Q: The target is bacteriohemerythrin from Geoalkalibacter sp., possibly a single domain of it: MTITAFIQWTPAYSVRNTVLDRQHQFVIEVINELYQARLHRRTALEFRAIFQKLSQYTRTHLAYEEKFLADNGYPEQEAHARLHQAMKIRIHAIEQQNETDDVDISQELFDFLKDWWLTHILEEDMRYAKYFENRSS

The starting design is a 69-residue minibinder: QSEMLKALQSQLENVEEINKGFKSKKVKALLKKMKKVLEEMKKNGGDDLDEARAAAYYAQKAQFELLAQ

The predicted pose of the binder on its target:
Amino acid sequence: MTITAFIQWTPAYSVRNTVLDRQHQFVIEVINELYQARLHRRTALEFRAIFQKLSQYTRTHLAYEEKFLADNGYPEQEAHARLHQAMKIRIHAIEQQNETDDVDISQELFDFLKDWWLTHILEEDMRYAKYFENRSS
Amino acid sequence: QSEMLKALQSQLENVEEINKGFKSKKVKALLKKMKKVLEEMKKNGGDDLDEARAAAYYAQKAQFELLAQ
Repeated sequence: MTITAFIQWTPAYSVRNTVLDRQHQFVIEVINELYQARLHRRTALEFRAIFQKLSQYTRTHLAYEEKFLADNGYPEQEAHARLHQAMKIRIHAIEQQNETDDVDISQELFDFLKDWWLTHILEEDMRYAKYFENRSS
Repeated sequence: QSEMLKALQSQLENVEEINKGFKSKKVKALLKKMKKVLEEMKKNGGDDLDEARAAAYYAQKAQFELLAQ
């Protein structure tokens, strides 16, 4: 059986920070895992496992990113942290639904990961990447 | 760098090929925007990071739109 990556990392996604890039690549891995799980109509248990992996990692990544932005003087760091708070609220809501056996969280998880990738990483995180690029030139 | 431009051009071709089966107008419009950015990127030497980011963004939006089909 061939596993096809839905998203492949390219340098265009880089925020020009090796640690943050590695953390963003984990989001890609989760998206690709979810894509394969939906394509092969995997069980609710498998979606729960994917979500638990994401939930565990999210708290660490968001905290690391917020500290990085604060330590390096990003002017919009507080606004960025508020976006992260909204993301944590969405994850908490999914966690509550995930505790119910008859709820399929696959669509909510997909929508959350889509928004995280397209809106947060490729838009909001690129704002801080561009900010630091301009200061270093 | 031509490597980044070549990777993005390959991604465009792959999404176009998949869309031939779905014939999505939304995907076609997104790919048209991507093509325009890639043309500007090529004119500017093929290594402009802002243009590469914009092209990659349109490609990703198109891929997620195809998945919704």

How does it sit on the target?

A: Every structure and binding outcome here is computed, not measured. The binder lays its third helix across the target's helices and N-terminal stretch. Binder F64 and L67 occupy a hydrophobic patch that includes target F6, Y35, F110 and W117. Nearby, binder Y57, Q60 and Q63 make hydrogen bonds, and binder R53 forms a salt bridge with target E133.

Q: Binder L67 rests against target F6, Y35 and F110. Will L67M let the binder engage the target more strongly?

A: No, about as strongly, by prediction, so the start remains the working design. Methionine keeps those neighbours and adds target L34, apparently exchanging one suitable hydrophobic side chain for another.

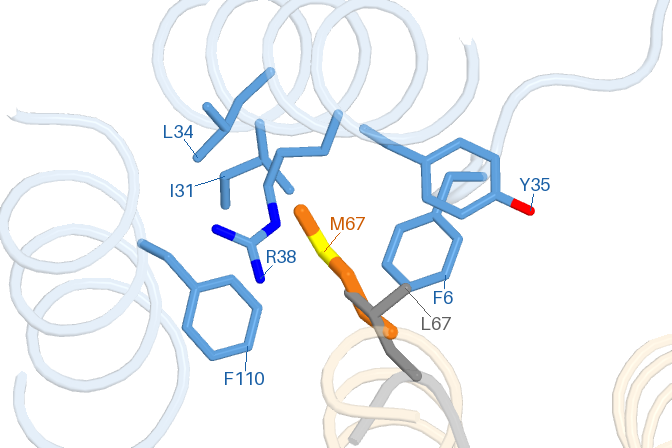
L67M, with the old side chain gray, the new one orange, and target residues including F6, L34, Y35 and F110 blue. Only one of the repeated predictions is pictured each time, with dashes for its possible hydrogen bonds; the description keeps to bonds found in a majority of the models.

Q: Binder A7, in helix 1, has no lasting hold on the target. How would A7S together with L67M fare?

A: Likely better, and this becomes the working design. S7 hydrogen-bonds to target T10, while M67 also reaches target I31 and bonds to R38 through its backbone. Binder Q11 and N14 gain hydrogen bonds to the target's backbone. Since L67M alone is neutral, serine probably helps, alone or with methionine, by anchoring helix 1.

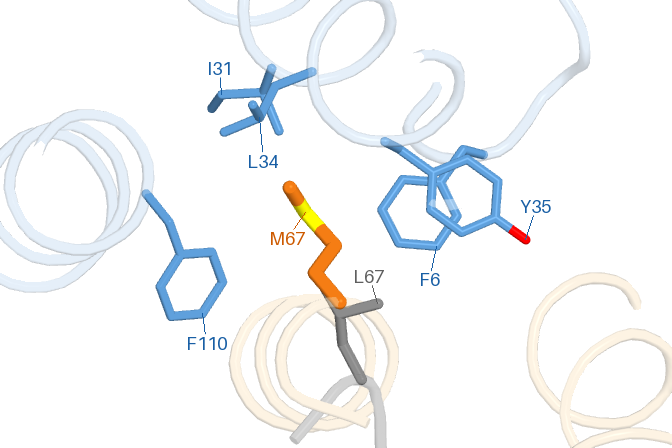
L67M beside target F6, I31, L34, Y35 and F110.

Q: Binder Q60, in helix 3, touches target I7 and L122 and hydrogen-bonds to Y13 and W117. Is the Q60R version a better binder?

A: No, it is predicted to be poorer and is dropped. Arginine keeps the same neighbours but loses the bond to W117. A long, charged side chain may be awkward in this largely hydrophobic spot.

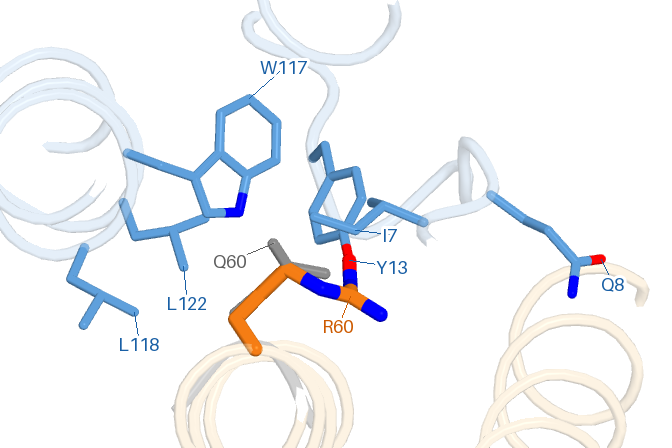
Q60R near target I7, Y13, W117 and L122.

Q: Binder A56 leans on target Y13, and binder Q63 contacts target F6 and I7, bonding to the F6 backbone. Will A56G with Q63A strengthen engagement?

A: Yes, the prediction is stronger, and both mutations enter the working design. G56 only grazes Y13, and A63 keeps its neighbours without the hydrogen bond. Binder Y57 gains target L118. Smaller residues may let helix 3 settle more comfortably, but neither mutation can take the credit alone.

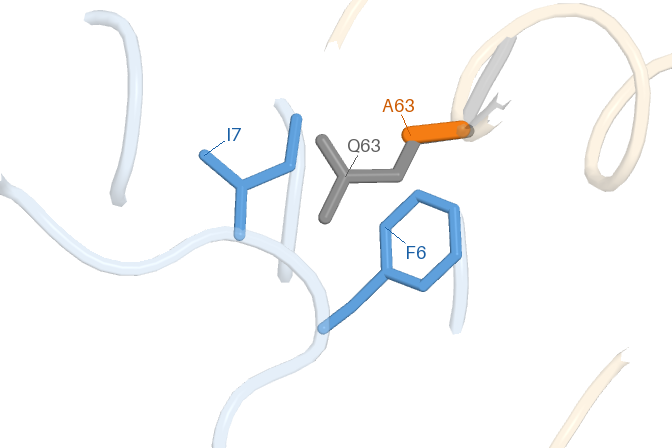
Q63A beside target F6 and I7.

Q: Binder Q11 hydrogen-bonds to target Y13 and the Q8 backbone, while binder A68 touches target F110. How would Q11I with A68V compare?

A: Likely worse, so both are left behind. V68 still meets F110, and I11 lies against target Q8 and T10, but its side chain cannot hydrogen-bond. Binder N14 also loses its bond to target F6. Weaker polar anchoring is a plausible cause, though valine may contribute.

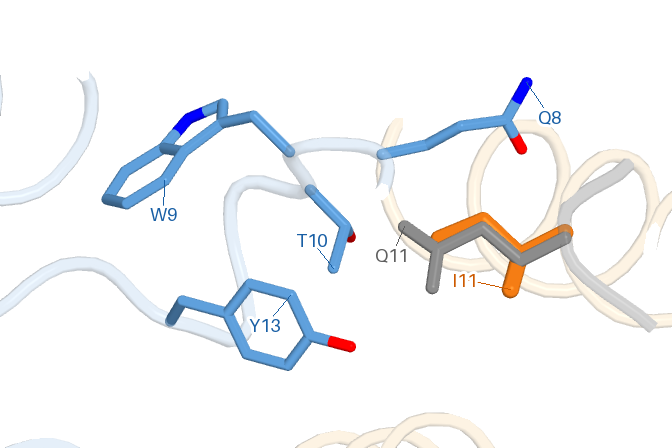
Q11I near target Q8, T10 and Y13.

Q: Binder E13, in helix 1, makes no consistent contact with the target. Does E13K make a better binder?

A: No, they are predicted to be on par, and E13 stays. Lysine also remains clear of the target, probably explaining why reversing the charge matters little.

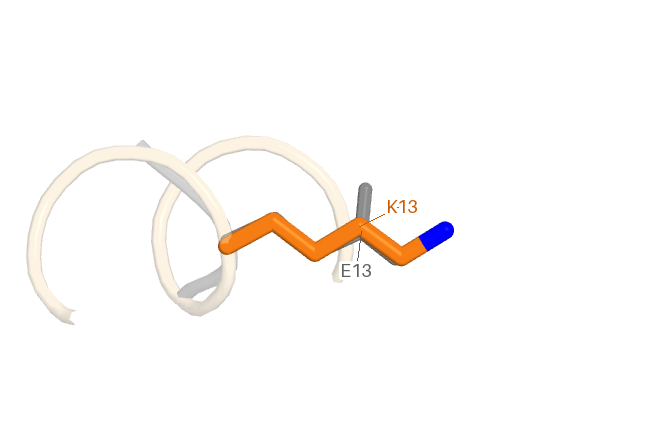
E13K, with no target residue close enough to draw.

Q: Binder S7 bonds to target T10, and binder D50 just brushes target K130. Will S7H with D50S tighten the interaction?

A: No, predicted binding is far weaker, and neither is kept. H7 touches target T10 and P11 without the hydrogen bond, while S50 loses touch with the target. The ring may fit poorly, and removing a negative charge near K130 could add to the cost.

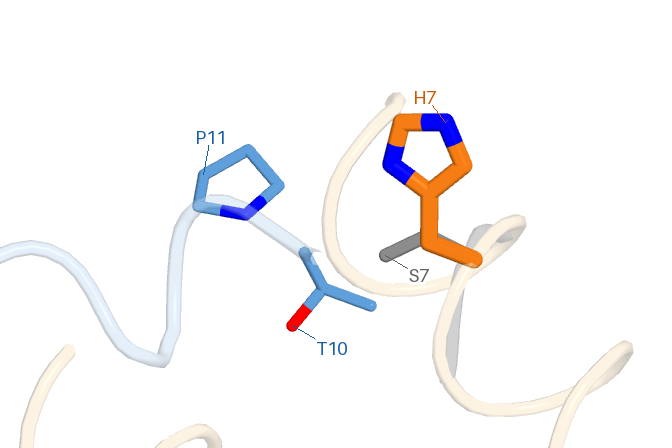
S7H beside target T10 and P11.

Q: Binder M67 contacts target F6, L34, Y35, R38 and F110. How would the binder fare with M67V?

A: Likely worse, so methionine stays. Valine no longer reaches L34 or R38, and binder N14 and I18 lose their hold on the target's N-terminal stretch. Valine is probably too short for a site that accepts leucine or methionine, and it is less suited to a helix.

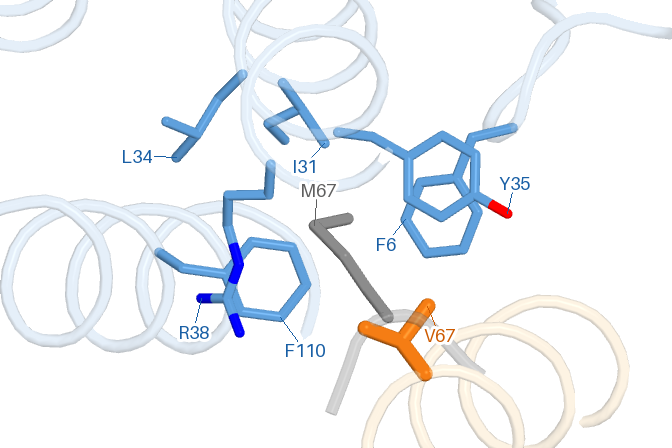
M67V among target F6, L34, Y35, R38 and F110.

Q: Binder Q60 still hydrogen-bonds to target Y13 and W117. Is the Q60A version a better binder?

A: Yes, it is predicted to be better and becomes the working design. Alanine gives up those bonds and only skims the surface, while binder L8 gains target T10 and A12, and binder F64 regains target I7. With arginine worse and alanine better, this position seems to favor a small residue that lets its neighbours settle.

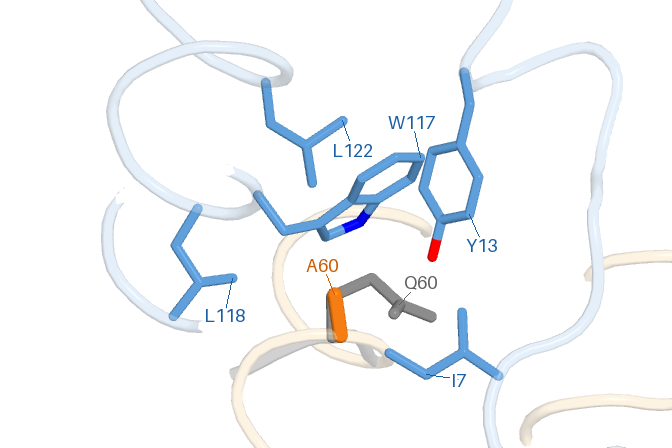
Q60A near target Y13, W117, L118 and L122.

Q: Binder I18 touches target I3 and F6, while binder F64 nestles among target I7, I31, F110, L113, K114, W117 and L118. Will I18A with F64H engage more strongly?

A: No, less strongly in the prediction, and both are discarded. A18 falls out of contact, and H64 loses F110 and L113. Shortening one hydrophobic side chain and making another more polar could each be costly.

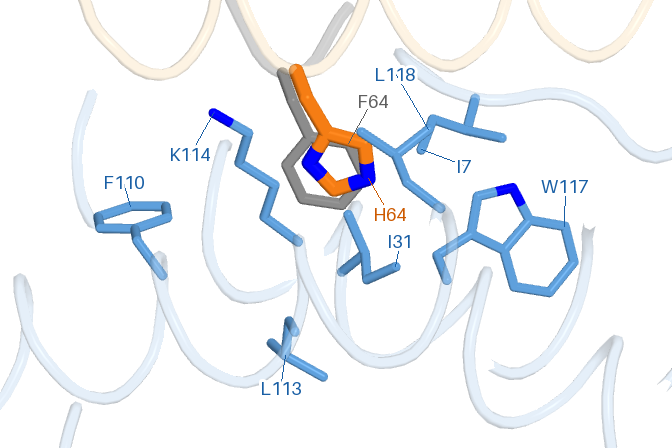
F64H among target I7, I31, F110, L113 and W117.

Q: Binder L8 lies against target T10 and A12, and binder L49 grazes target R16 and E133. How would L8K with L49M fare?

A: Likely far worse, so the working design stands. M49 still grazes R16, but K8 disengages, and binder S10 and Q11 lose hydrogen bonds to target Q8. Replacing a hydrophobic contact with a charge may loosen helix 1, although that effect is not isolated.

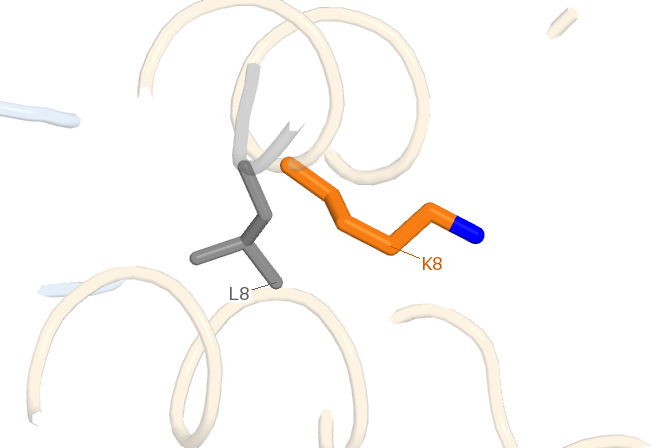
L8K, with the old binder laid onto the new pose and no target residue close enough to draw.

Q: Binder F64 sits in the patch around target F110 and W117. Does F64M give a better binder?

A: No, the predictions put them level, and phenylalanine stays. Methionine loses target I7 and L113 but keeps I31, F110, K114, W117 and L118. A large hydrophobic side chain seems sufficient here, even without a ring.

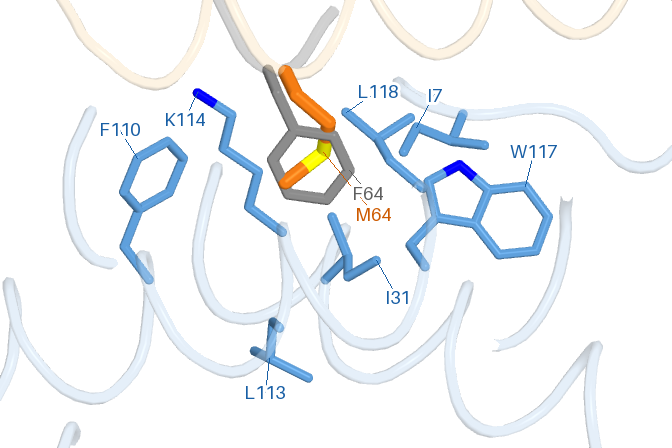
F64M among target I31, F110, K114, W117 and L118.

Q: Binder S7 hydrogen-bonds to target T10. Will S7F on its own improve engagement?

A: No, it is predicted to weaken it, so serine stays. Phenylalanine touches target T10 and P11 but cannot make the bond, and binder L8 loses target A12. As with histidine, a ring seems a poor substitute for a small hydroxyl group.

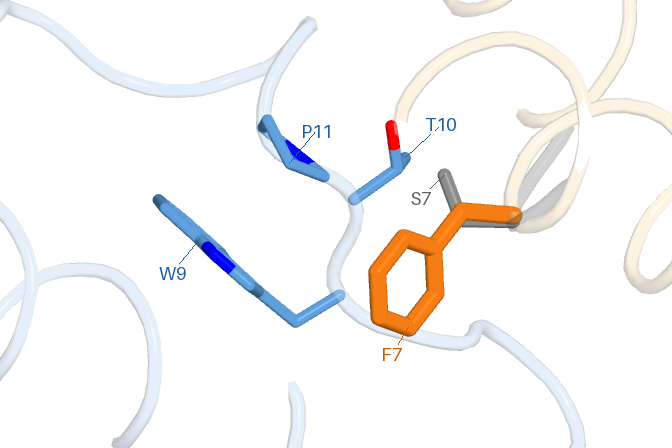
S7F near target W9, T10 and P11.

Q: Binder Q11 bonds to the backbone of target F6 and Q8, and binder L66 touches target F6. How would Q11Y with L66M compare?

A: Likely on par, and neither is adopted. Y11 keeps the Q8 bond and adds one to target Y13, while M66 stays against F6. Binder S10 loses its bond to target Q8, so gains and losses may cancel.

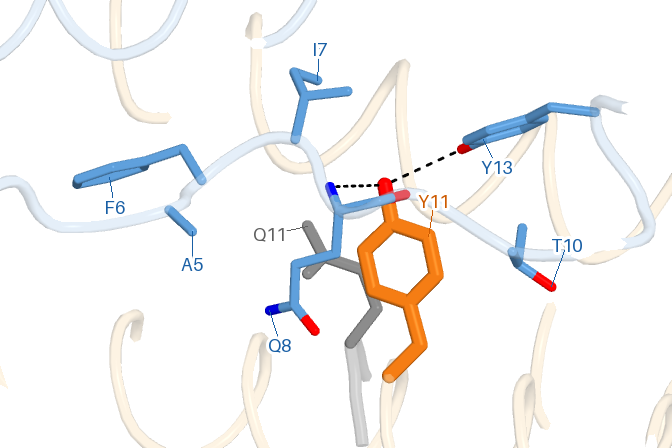
Q11Y near target F6, Q8, T10 and Y13.

Q: Binder A63 touches target F6 and I7. Does A63Q, restoring the original residue, make a better binder?

A: Yes, by prediction, and it joins the working design. Glutamine again bonds to the F6 backbone, which likely helps secure that loop. Binder D50 also recovers a salt bridge with target K130, and binder Y57 a hydrogen bond to target E123. The earlier paired gain may therefore owe more to A56G, though position 60 has changed since.

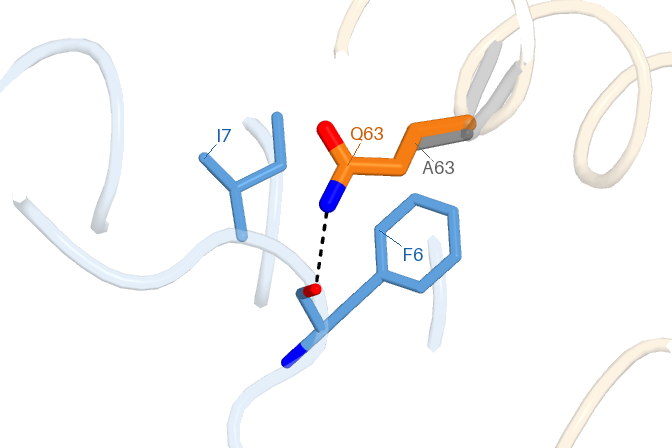
A63Q beside target F6 and I7.

Q: Binder A52 lightly brushes target A12, and binder Q63 bonds to the target's F6 backbone. Will A52I with Q63M bind more strongly?

A: No, far less strongly in the prediction, and both are rejected. I52 presses against A12, and M63 keeps its neighbours but loses the bond. Binder S7, L8 and S10 also lose contacts, so added bulk may displace helix 1. The mutations' separate shares are unclear.

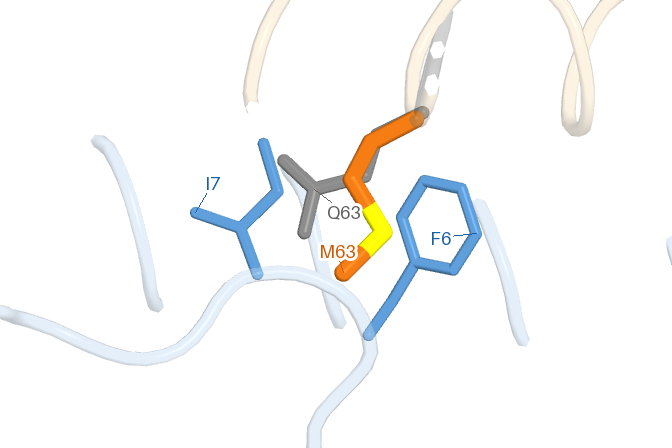
Q63M beside target F6 and I7.

Q: Binder D47, in a loop, and E51, in helix 3, have no lasting contact with the target. How would D47S with E51D fare?

A: Likely on par, leaving the working design unchanged. Neither replacement engages the target, which fits the neutral result.

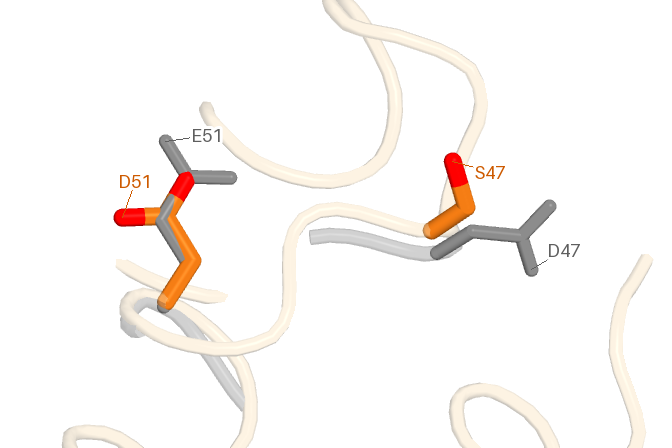
D47S and E51D, with no target residue close enough to draw.

Q: Binder S7 bonds to target T10, and binder Q11 to the target's Q8 backbone. Is the version with S7E and Q11R a better binder?

A: No, it is predicted to be poorer and is set aside. Both bonds survive, and R11 adds one to the target's W9 backbone, yet binder L8 and S10 lose contacts. Longer, charged side chains may hold helix 1 away despite their hydrogen bonds.

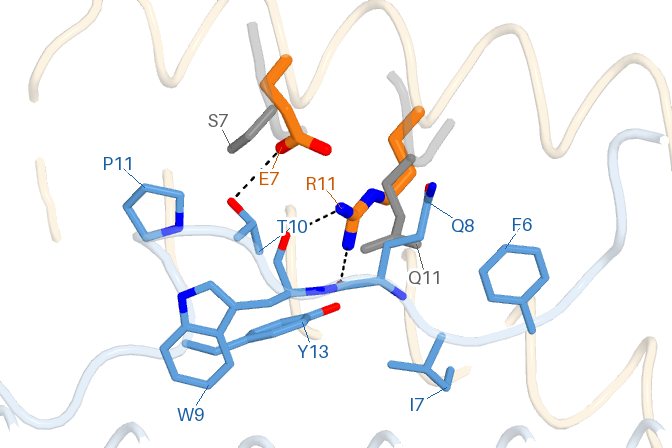
S7E and Q11R near target Q8, W9, T10 and P11.

Q: Which design comes out best overall?

A: The one carrying A7S, A56G, Q60A and L67M. It is predicted to bind far better than the start, with a confidently modelled interface. Its sequence is: QSEMLKSLQSQLENVEEINKGFKSKKVKALLKKMKKVLEEMKKNGGDDLDEARAAGYYAAKAQFELMAQ

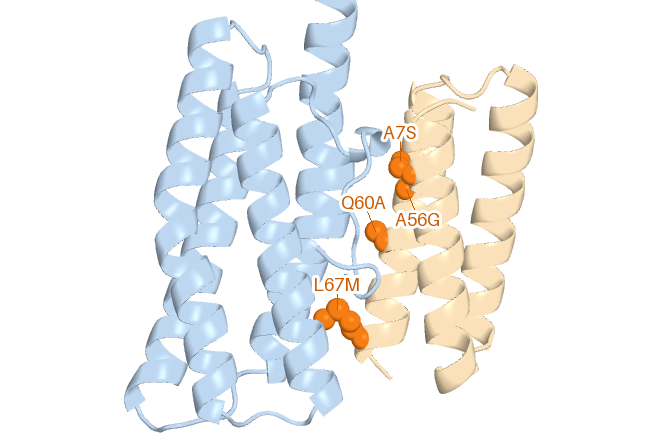
The final complex, with the target pale blue, the binder pale orange, and side chains that differ from the start as orange spheres.

Q: What does this target want from a binder?

A: The predictions favor large hydrophobic side chains at binder positions 64 and 67, filling the patch around target F6, I31, Y35, F110 and W117. Phenylalanine or methionine serves at 64, and leucine or methionine at 67. They also favor alanine at 60, probably glycine at 56, and glutamine at 63 to bond to the target's F6 backbone. Binder Y57, R53 and D50 supply polar links to target E123, E133 and K130.

Along the target's N-terminal stretch, the favored helix 1 has a small hydrogen-bonding serine at 7, hydrophobic residues at 8 and 18, and a neutral hydrogen-bonding residue at 11.

The predictions argue against a ring at 7, arginine at 60 and valine at 67. Paired mutations add more tentative warnings against charge at 7, 8 or 11, bulk at 52 and histidine at 64.